# Single-residue swaps in a nanobody against a DUF2383 domain-containing protein

Target, a DUF2383 domain-containing protein from Bacillota: MISYAEQELLETIVKNTSRSLQDIYTVLGKVYDDELALDLNIQAAGYSGIKEKAANCLFETGNVPPLLGVMERAKRWGMLQAKTALNVNTGYMANMLAKEERLRRSDMQKATQKLEICGKESETIAQEFLNLEEKNIRILQNYCRKKEKKSAKNG

Starting nanobody, numbered sequentially along the chain: DVQLVESGGGSVQAGGSLRLSCAASGRITSDASFAWFRQAPGKEREFVVAIDRLTRVTSYADSVKGRFTISVDNAKDTVYLQMNSLKPEDTAVYYCAARVFEPDEDEWYLYWGLGTQVTVSS

Predicted starting complex, target first:
Amino acid sequence: MISYAEQELLETIVKNTSRSLQDIYTVLGKVYDDELALDLNIQAAGYSGIKEKAANCLFETGNVPPLLGVMERAKRWGMLQAKTALNVNTGYMANMLAKEERLRRSDMQKATQKLEICGKESETIAQEFLNLEEKNIRILQNYCRKKEKKSAKNG
Amino acid sequence: DVQLVESGGGSVQAGGSLRLSCAASGRITSDASFAWFRQAPGKEREFVVAIDRLTRVTSYADSVKGRFTISVDNAKDTVYLQMNSLKPEDTAVYYCAARVFEPDEDEWYLYWGLGTQVTVSS
């Protein structure tokens, strides 16, 4: 039903969204800034939805969506705990997460460049992830800009 | 500028239902995200649900899955939260929030409503 290249792209989407979700949930308990916590919950919703779309596409074509390995999850957890052991500053934590998402954006861009298939559902979902990444990375970077507080308004 | 106004709160007995509305005014881009948060007295603000307006991707907090449903009326720029099987622990002020791109400033802004009270009695 789908090519191996499409299956591989869908699996990459599931893995990268899983990594994004793990990163957010690993640090969310250390986030004290209410606005950053709100943004991370919104971002988690976005990644969860894209992951679900990609996983469903794999299921519908007779494939099992991938899981992150136990060793990878433990290493990611440990890395994030170490980076936040001495510094839970809002700008630092937002920048740390933005750096991880930029790596996932690059990984996904490379994965989509290997496909020469336009209009496939897998490519559409991959583009949704990239669009979400552009939005999410930009929002996280706003927390690093101390001169302007325009990213949140309460009337 | 964007303003969010919540409505539909009130008192209900456990097991009952309420439907909250959040009317957004101002320029709302199609890629906006909406969320509901809640805060009980003396507690920290808690995430309830979010939806991406363009893709309709939703995510629910575990505590409300299966009981709460978010929806969007794009023609009215209005977000709804249908709350079923309400429990006393759902008692809180419910806030609508939106993450909206402002093209004139080339930035994403977070907007909050003023909140609407939901009280669930046992």

All structures and binding outcomes below were computed, and none was measured.

Step 1. A35F enlarged the binder's Ala35, a CDR1 residue with no steady hold on the target. With this swap, the complex was predicted to form far less readily, and the starting design remained the current lead. No reliable binding pose emerged, possibly because the phenyl ring was too large for the space available.

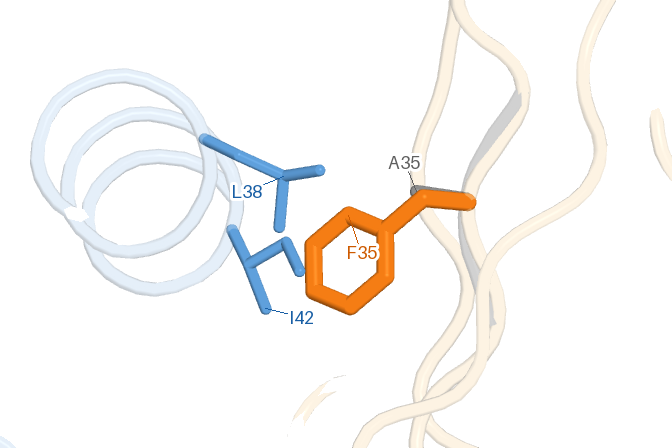
A35F overlaid on the earlier pose near target Leu38 and Ile42, with the old side chain gray, the new one orange and target residues blue. The close-ups each come from a single predicted structure, whose polar contacts are dashed; the discussion ignores those that don't recur across predictions.

Step 2. L110D placed an acid at CDR3 Leu110, which lay against target Glu35 and Leu38. With it in place, predicted binding fell sharply, and the swap was dropped. The variant had no dependable pose. Aspartate probably sacrificed a nonpolar contact while bringing negative charge next to Glu35.

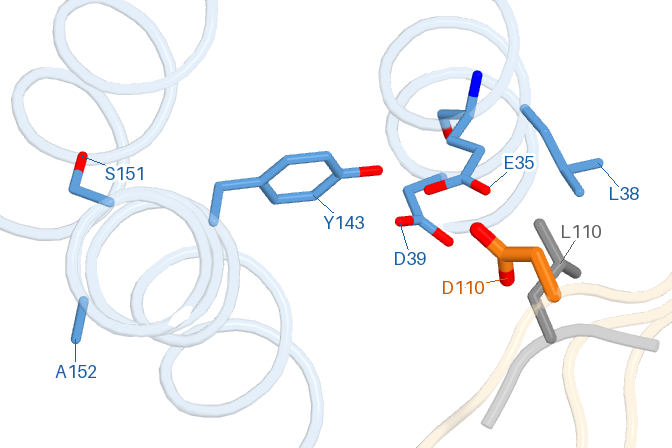
L110D with target Glu35, Leu38, Asp39 and Tyr143.

Step 3. Y111L replaced CDR3 Tyr111, which made no lasting target contact. The swap was expected to weaken the complex and was not kept. The variant's placement was uncertain, and direct contacts did not explain the loss. The aromatic ring may have supported the shape of the loop.

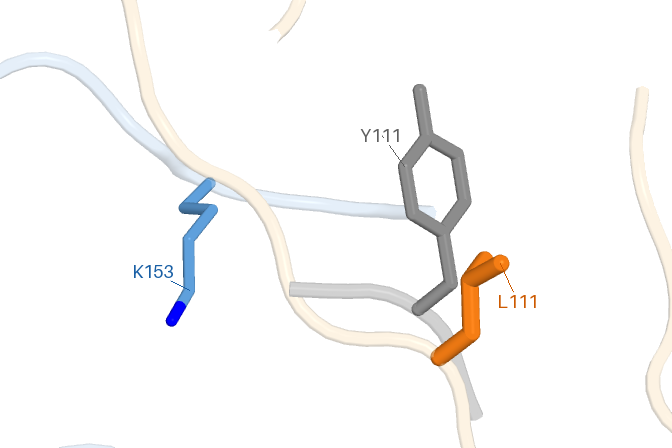
Y111L with target Lys153.

Step 4. T55R put a long, basic side chain at CDR2 Thr55, which did not consistently touch the target. It was a predicted gain for binding, and the variant became the current lead. Arg55 rested on target Leu132, suggesting that its flexible hydrocarbon stem reached a surface that threonine could not.

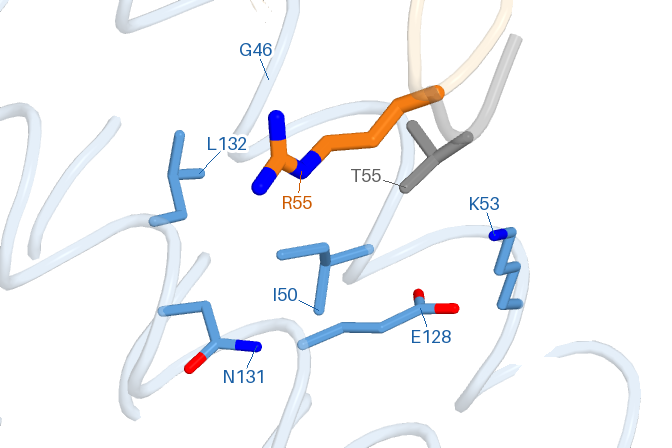
T55R with target Glu128, Asn131 and Leu132 among the nearby residues.

Step 5. R55S shortened the binder's Arg55, which leaned on target Leu132. Relative to the current lead, it was judged likely to be detrimental to binding, so arginine stayed. Ser55 found no steady partner, and the pose shifted: binder Asp52 gained a salt bridge to target Lys135, while binder Ser33 left target Ile42. The new bridge apparently did not repay the lost packing.

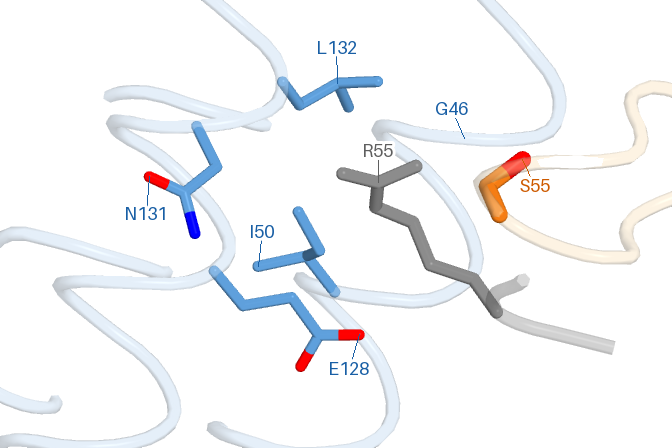
R55S with target Glu128, Asn131 and Leu132 among the nearby residues.

Step 6. D106N removed the charge from CDR3 Asp106, which held target Arg138 through a salt bridge and a backbone hydrogen bond. According to the prediction, the binder was no better or worse at holding the target, and the current lead stood. Asn106 kept the backbone bond and traded the bridge for a hydrogen bond, so a neutral polar partner seemed sufficient.

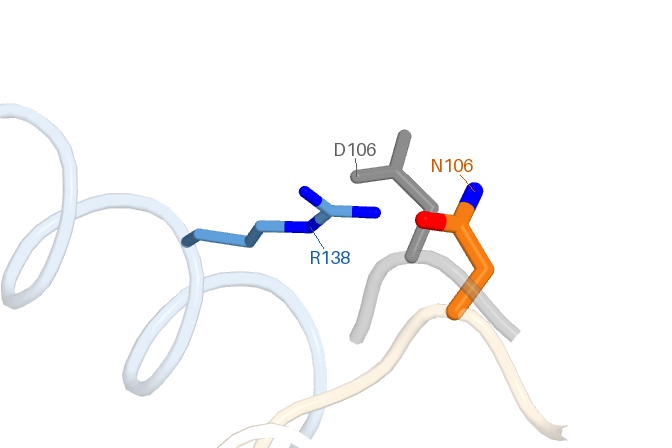
D106N with target Arg138.

Step 7. L110D was applied to the Arg55 design, in which binder Leu110 still touched target Glu35 and Leu38. The complex was predicted to form much less readily, and leucine was retained. As in step 2, no credible pose was found, consistent with an acid being unsuited to this partly nonpolar, partly acidic patch.

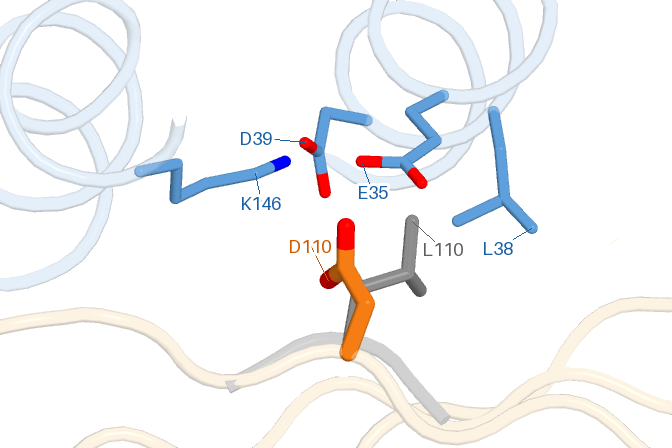
L110D overlaid on the earlier pose, with target Glu35, Leu38, Asp39 and Lys146.

Step 8. E107W introduced a large aromatic ring at CDR3 Glu107, which formed a salt bridge with target Arg145. With it in place, predicted binding stayed level, and the swap was not adopted. Trp107 spread over target Asn142, Arg145, Lys146 and Lys147. This packing probably just offset the lost charge pair.

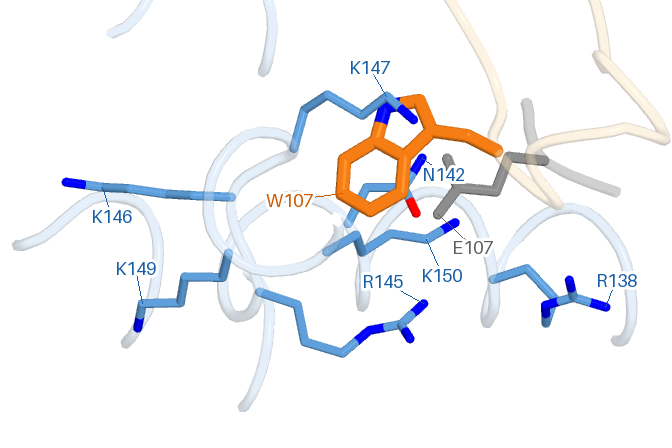
E107W with target Asn142, Arg145, Lys146 and Lys147 among the nearby residues.

Step 9. R99G removed the side chain of CDR3 Arg99, which paired with target Asp39 and touched target Ile139. It was expected to weaken the complex severely and was discarded. The variant could not be placed reliably. Loss of the salt bridge and packing was a likely cause, although glycine may also have loosened the loop.

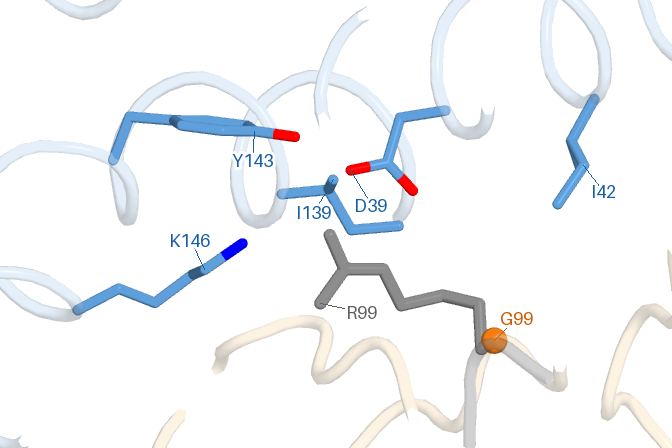
R99G overlaid on the earlier pose, with target Asp39, Ile42, Ile139, Tyr143 and Lys146.

Step 10. S59Y enlarged CDR2 Ser59, which only grazed target Asn41 and Ala45. It was a large predicted loss for binding, and serine stayed. No trustworthy pose was obtained. The binder presumably ran too close to the target helix here to admit a tyrosine ring.

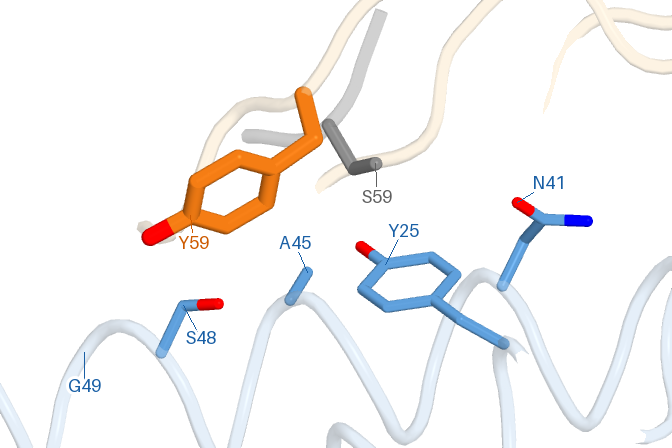
S59Y overlaid on the earlier pose, with target Asn41 and Ala45 among the nearby residues.

Step 11. R55Y substituted an aromatic ring for binder Arg55, the partner of target Leu132. The prediction rated it detrimental to binding relative to the current lead, and it was set aside. Tyr55 made no stable contact. In a shifted pose, binder Thr58 replaced Val57 against target Ala45, and binder Arg56 approached the like-charged target Lys53. A rigid ring seemed unable to reproduce arginine's flexible reach.

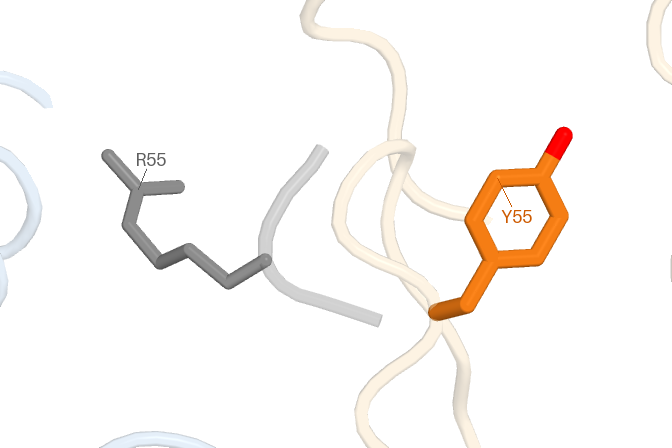
R55Y, with the old binder overlaid on the new pose and no target residue close enough to be drawn.

Step 12. S33L made a hydrophobic residue of CDR1 Ser33, which touched target Ile42 and hydrogen-bonded to target Lys135. According to the prediction, the binder became far better at holding the target, and this variant took over as the current lead. Leu33 nestled against target Leu38 and Ile42, and the pose shifted. Binder Phe47 reached Leu38, while binder Asp52 met Ile42 and formed a salt bridge with Lys135. In CDR3, Arg99 left target Ile139, Leu110 left Leu38, and Asp106 lost its backbone bond to target Arg138. Better burial of the hydrophobic patch probably outweighed these losses.

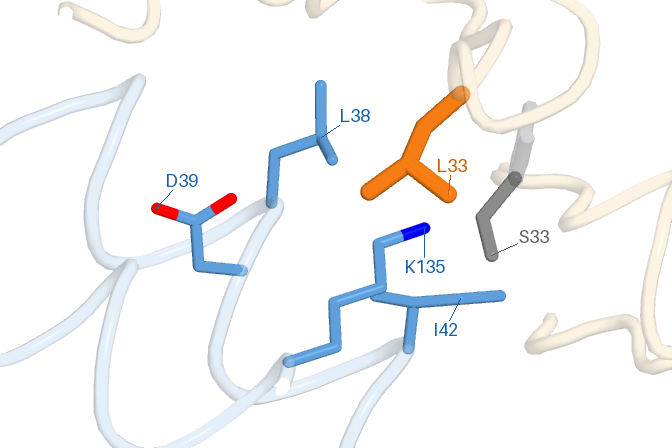
S33L with target Leu38, Asp39, Ile42 and Lys135.

Step 13. V57I added a methyl group to CDR2 Val57, which sat against target Ile42, Ala45 and Gly46. The complex was predicted to form about as readily, so valine stayed. Ile57 covered the same residues, while binder Leu33 lost touch with Ile42 and binder Asp106 lost a backbone bond to target Arg145. The extra carbon appeared to add little.

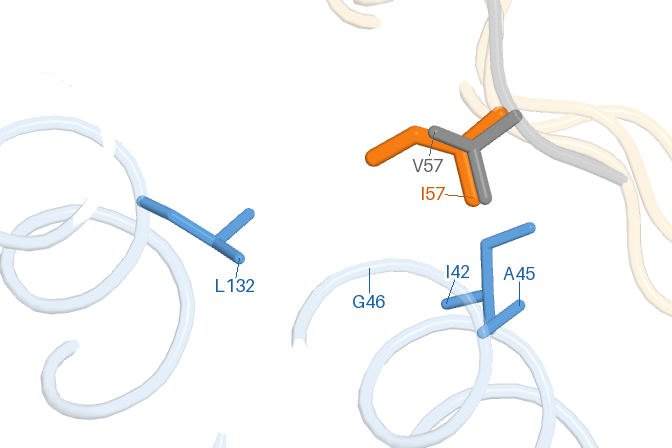
V57I with target Ile42, Ala45, Gly46 and Leu132.

Step 14. R55W placed tryptophan at binder Arg55, which now lay on target Leu132 and near the like-charged target Lys135. With it in place, predicted binding dropped steeply, and the swap was rejected. No settled pose emerged. As with tyrosine, a bulky, rigid ring was apparently a poor substitute for a flexible chain.

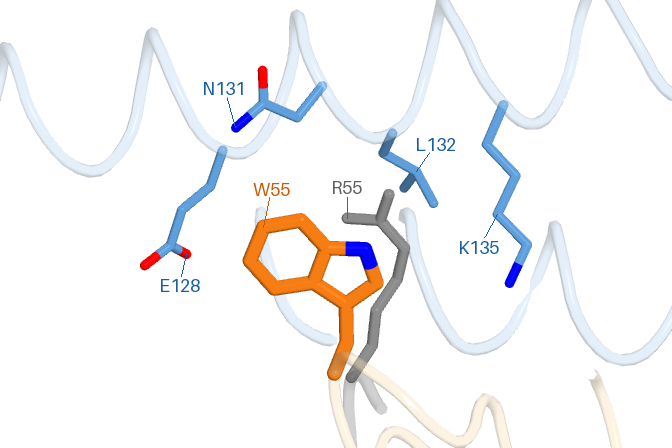
R55W with target Glu128, Asn131, Leu132 and Lys135.

Step 15. R55S was applied to the Leu33 design, in which binder Arg55 touched target Leu132 close to Lys135. It was expected to weaken the complex greatly, and arginine was kept. Ser55 had no regular contact. Binder Asp52 also left target Ile42, and binder Glu105 and Glu107 lost their bonds to target Lys149. Reaching Leu132 seemed to matter more than relieving repulsion from Lys135.

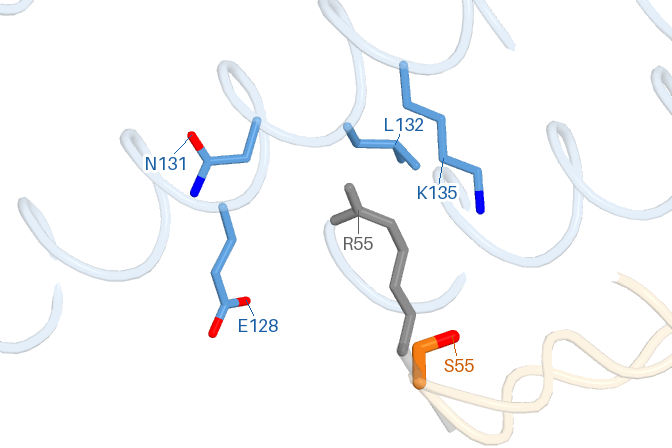
R55S with target Glu128, Asn131, Leu132 and Lys135.

Step 16. E107F placed a phenyl ring at CDR3 Glu107, which by then lay against target Lys149 in a salt bridge. It was a predicted gain for binding and gave the new current lead. Phe107 rested on target Asn142 and Arg145. Binder Leu33 gained contact with target Lys135, binder Phe101 met target Arg138, and binder Trp108 made a backbone bond to Asn142. Binder Arg99 moved away from the like-charged target Lys146, although binder Glu105 lost its backbone bond to Lys149. The ring may have seated CDR3 more snugly. Tryptophan had been neutral on an earlier design, so the benefit could have depended on ring size or on the pose that came with Leu33.

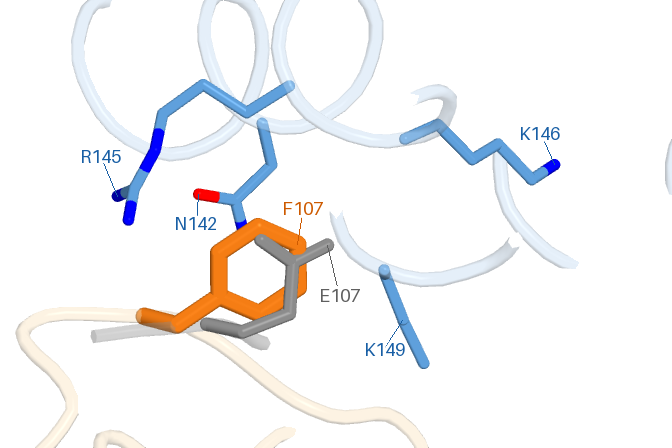
E107F with target Asn142, Arg145, Lys146 and Lys149.

Step 17. R99K exchanged one base for another at binder Arg99, which formed salt bridges with target Glu35 and Asp39 and a hydrogen bond with target Tyr143. It was judged likely to be neutral for binding, and the current lead was unchanged. Lys99 kept the bridges but not the hydrogen bond. Binder Ser59 picked up target Ile42, and binder Tyr109 moved from target Lys149 to Lys150. Together with step 9, this suggested that a long, positive side chain was the main requirement.

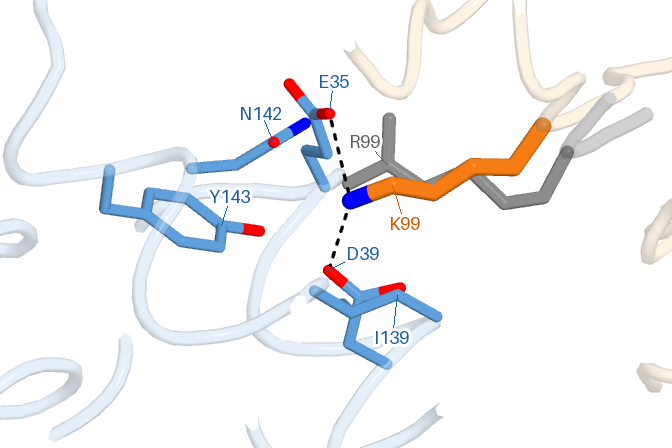
R99K with target Glu35, Asp39, Ile139, Asn142 and Tyr143.

Step 18. V57I was applied to the Phe107 design, in which binder Val57 touched target Ala45. According to the prediction, the binder held the target about equally well, and valine was retained. Ile57 extended to target Ile42 and Gly46, and binder Ser59 also met Ile42. The added contacts brought no evident benefit, implying that either branched residue sufficed.

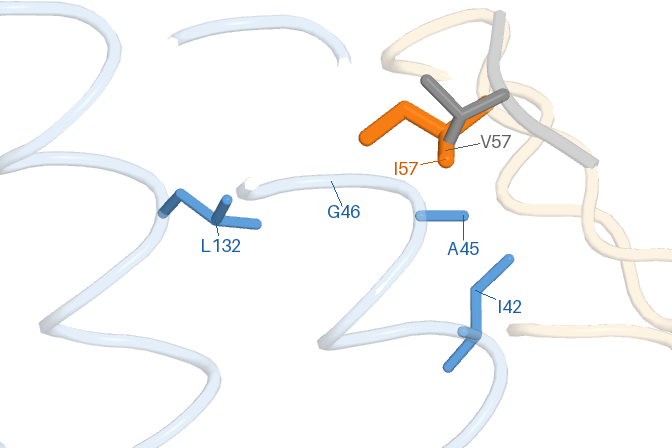
V57I with target Ile42, Ala45, Gly46 and Leu132.

The best design overall carried S33L/T55R/E107F. It was predicted to bind far better than the starting nanobody, with a confidently modelled interface.

Final sequence: DVQLVESGGGSVQAGGSLRLSCAASGRITSDALFAWFRQAPGKEREFVVAIDRLRRVTSYADSVKGRFTISVDNAKDTVYLQMNSLKPEDTAVYYCAARVFEPDEDFWYLYWGLGTQVTVSS

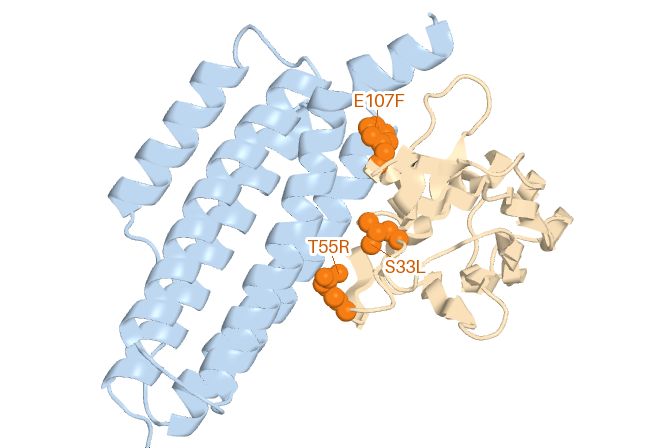
The final complex, with the target pale blue, the binder pale orange and the side chains that differ from the start as orange spheres.

The predictions favored hydrophobic coverage of target Leu38 and Ile42. Leucine at binder position 33 gave the largest predicted gain, and binder Ala35, Phe37, Phe47 and Ala50 surrounded the same patch. They also favored arginine at binder position 55 to reach target Leu132, and arginine or lysine at 99 to pair with target Glu35 and Asp39. Phenylalanine was preferred over glutamate at binder position 107, against target Asn142 and Arg145. Binder Asp31 and Asp52 paired with target Lys135, and binder Trp108 covered Lys135 and Ile139, although these positions were never varied. Valine or isoleucine served at binder position 57, as did aspartate or asparagine at 106.

On the binder, the predictions argued against large rings at the small positions 35 and 59, short or aromatic residues at 55, glycine at 99, an acid in place of Leu110, and leucine in place of Tyr111.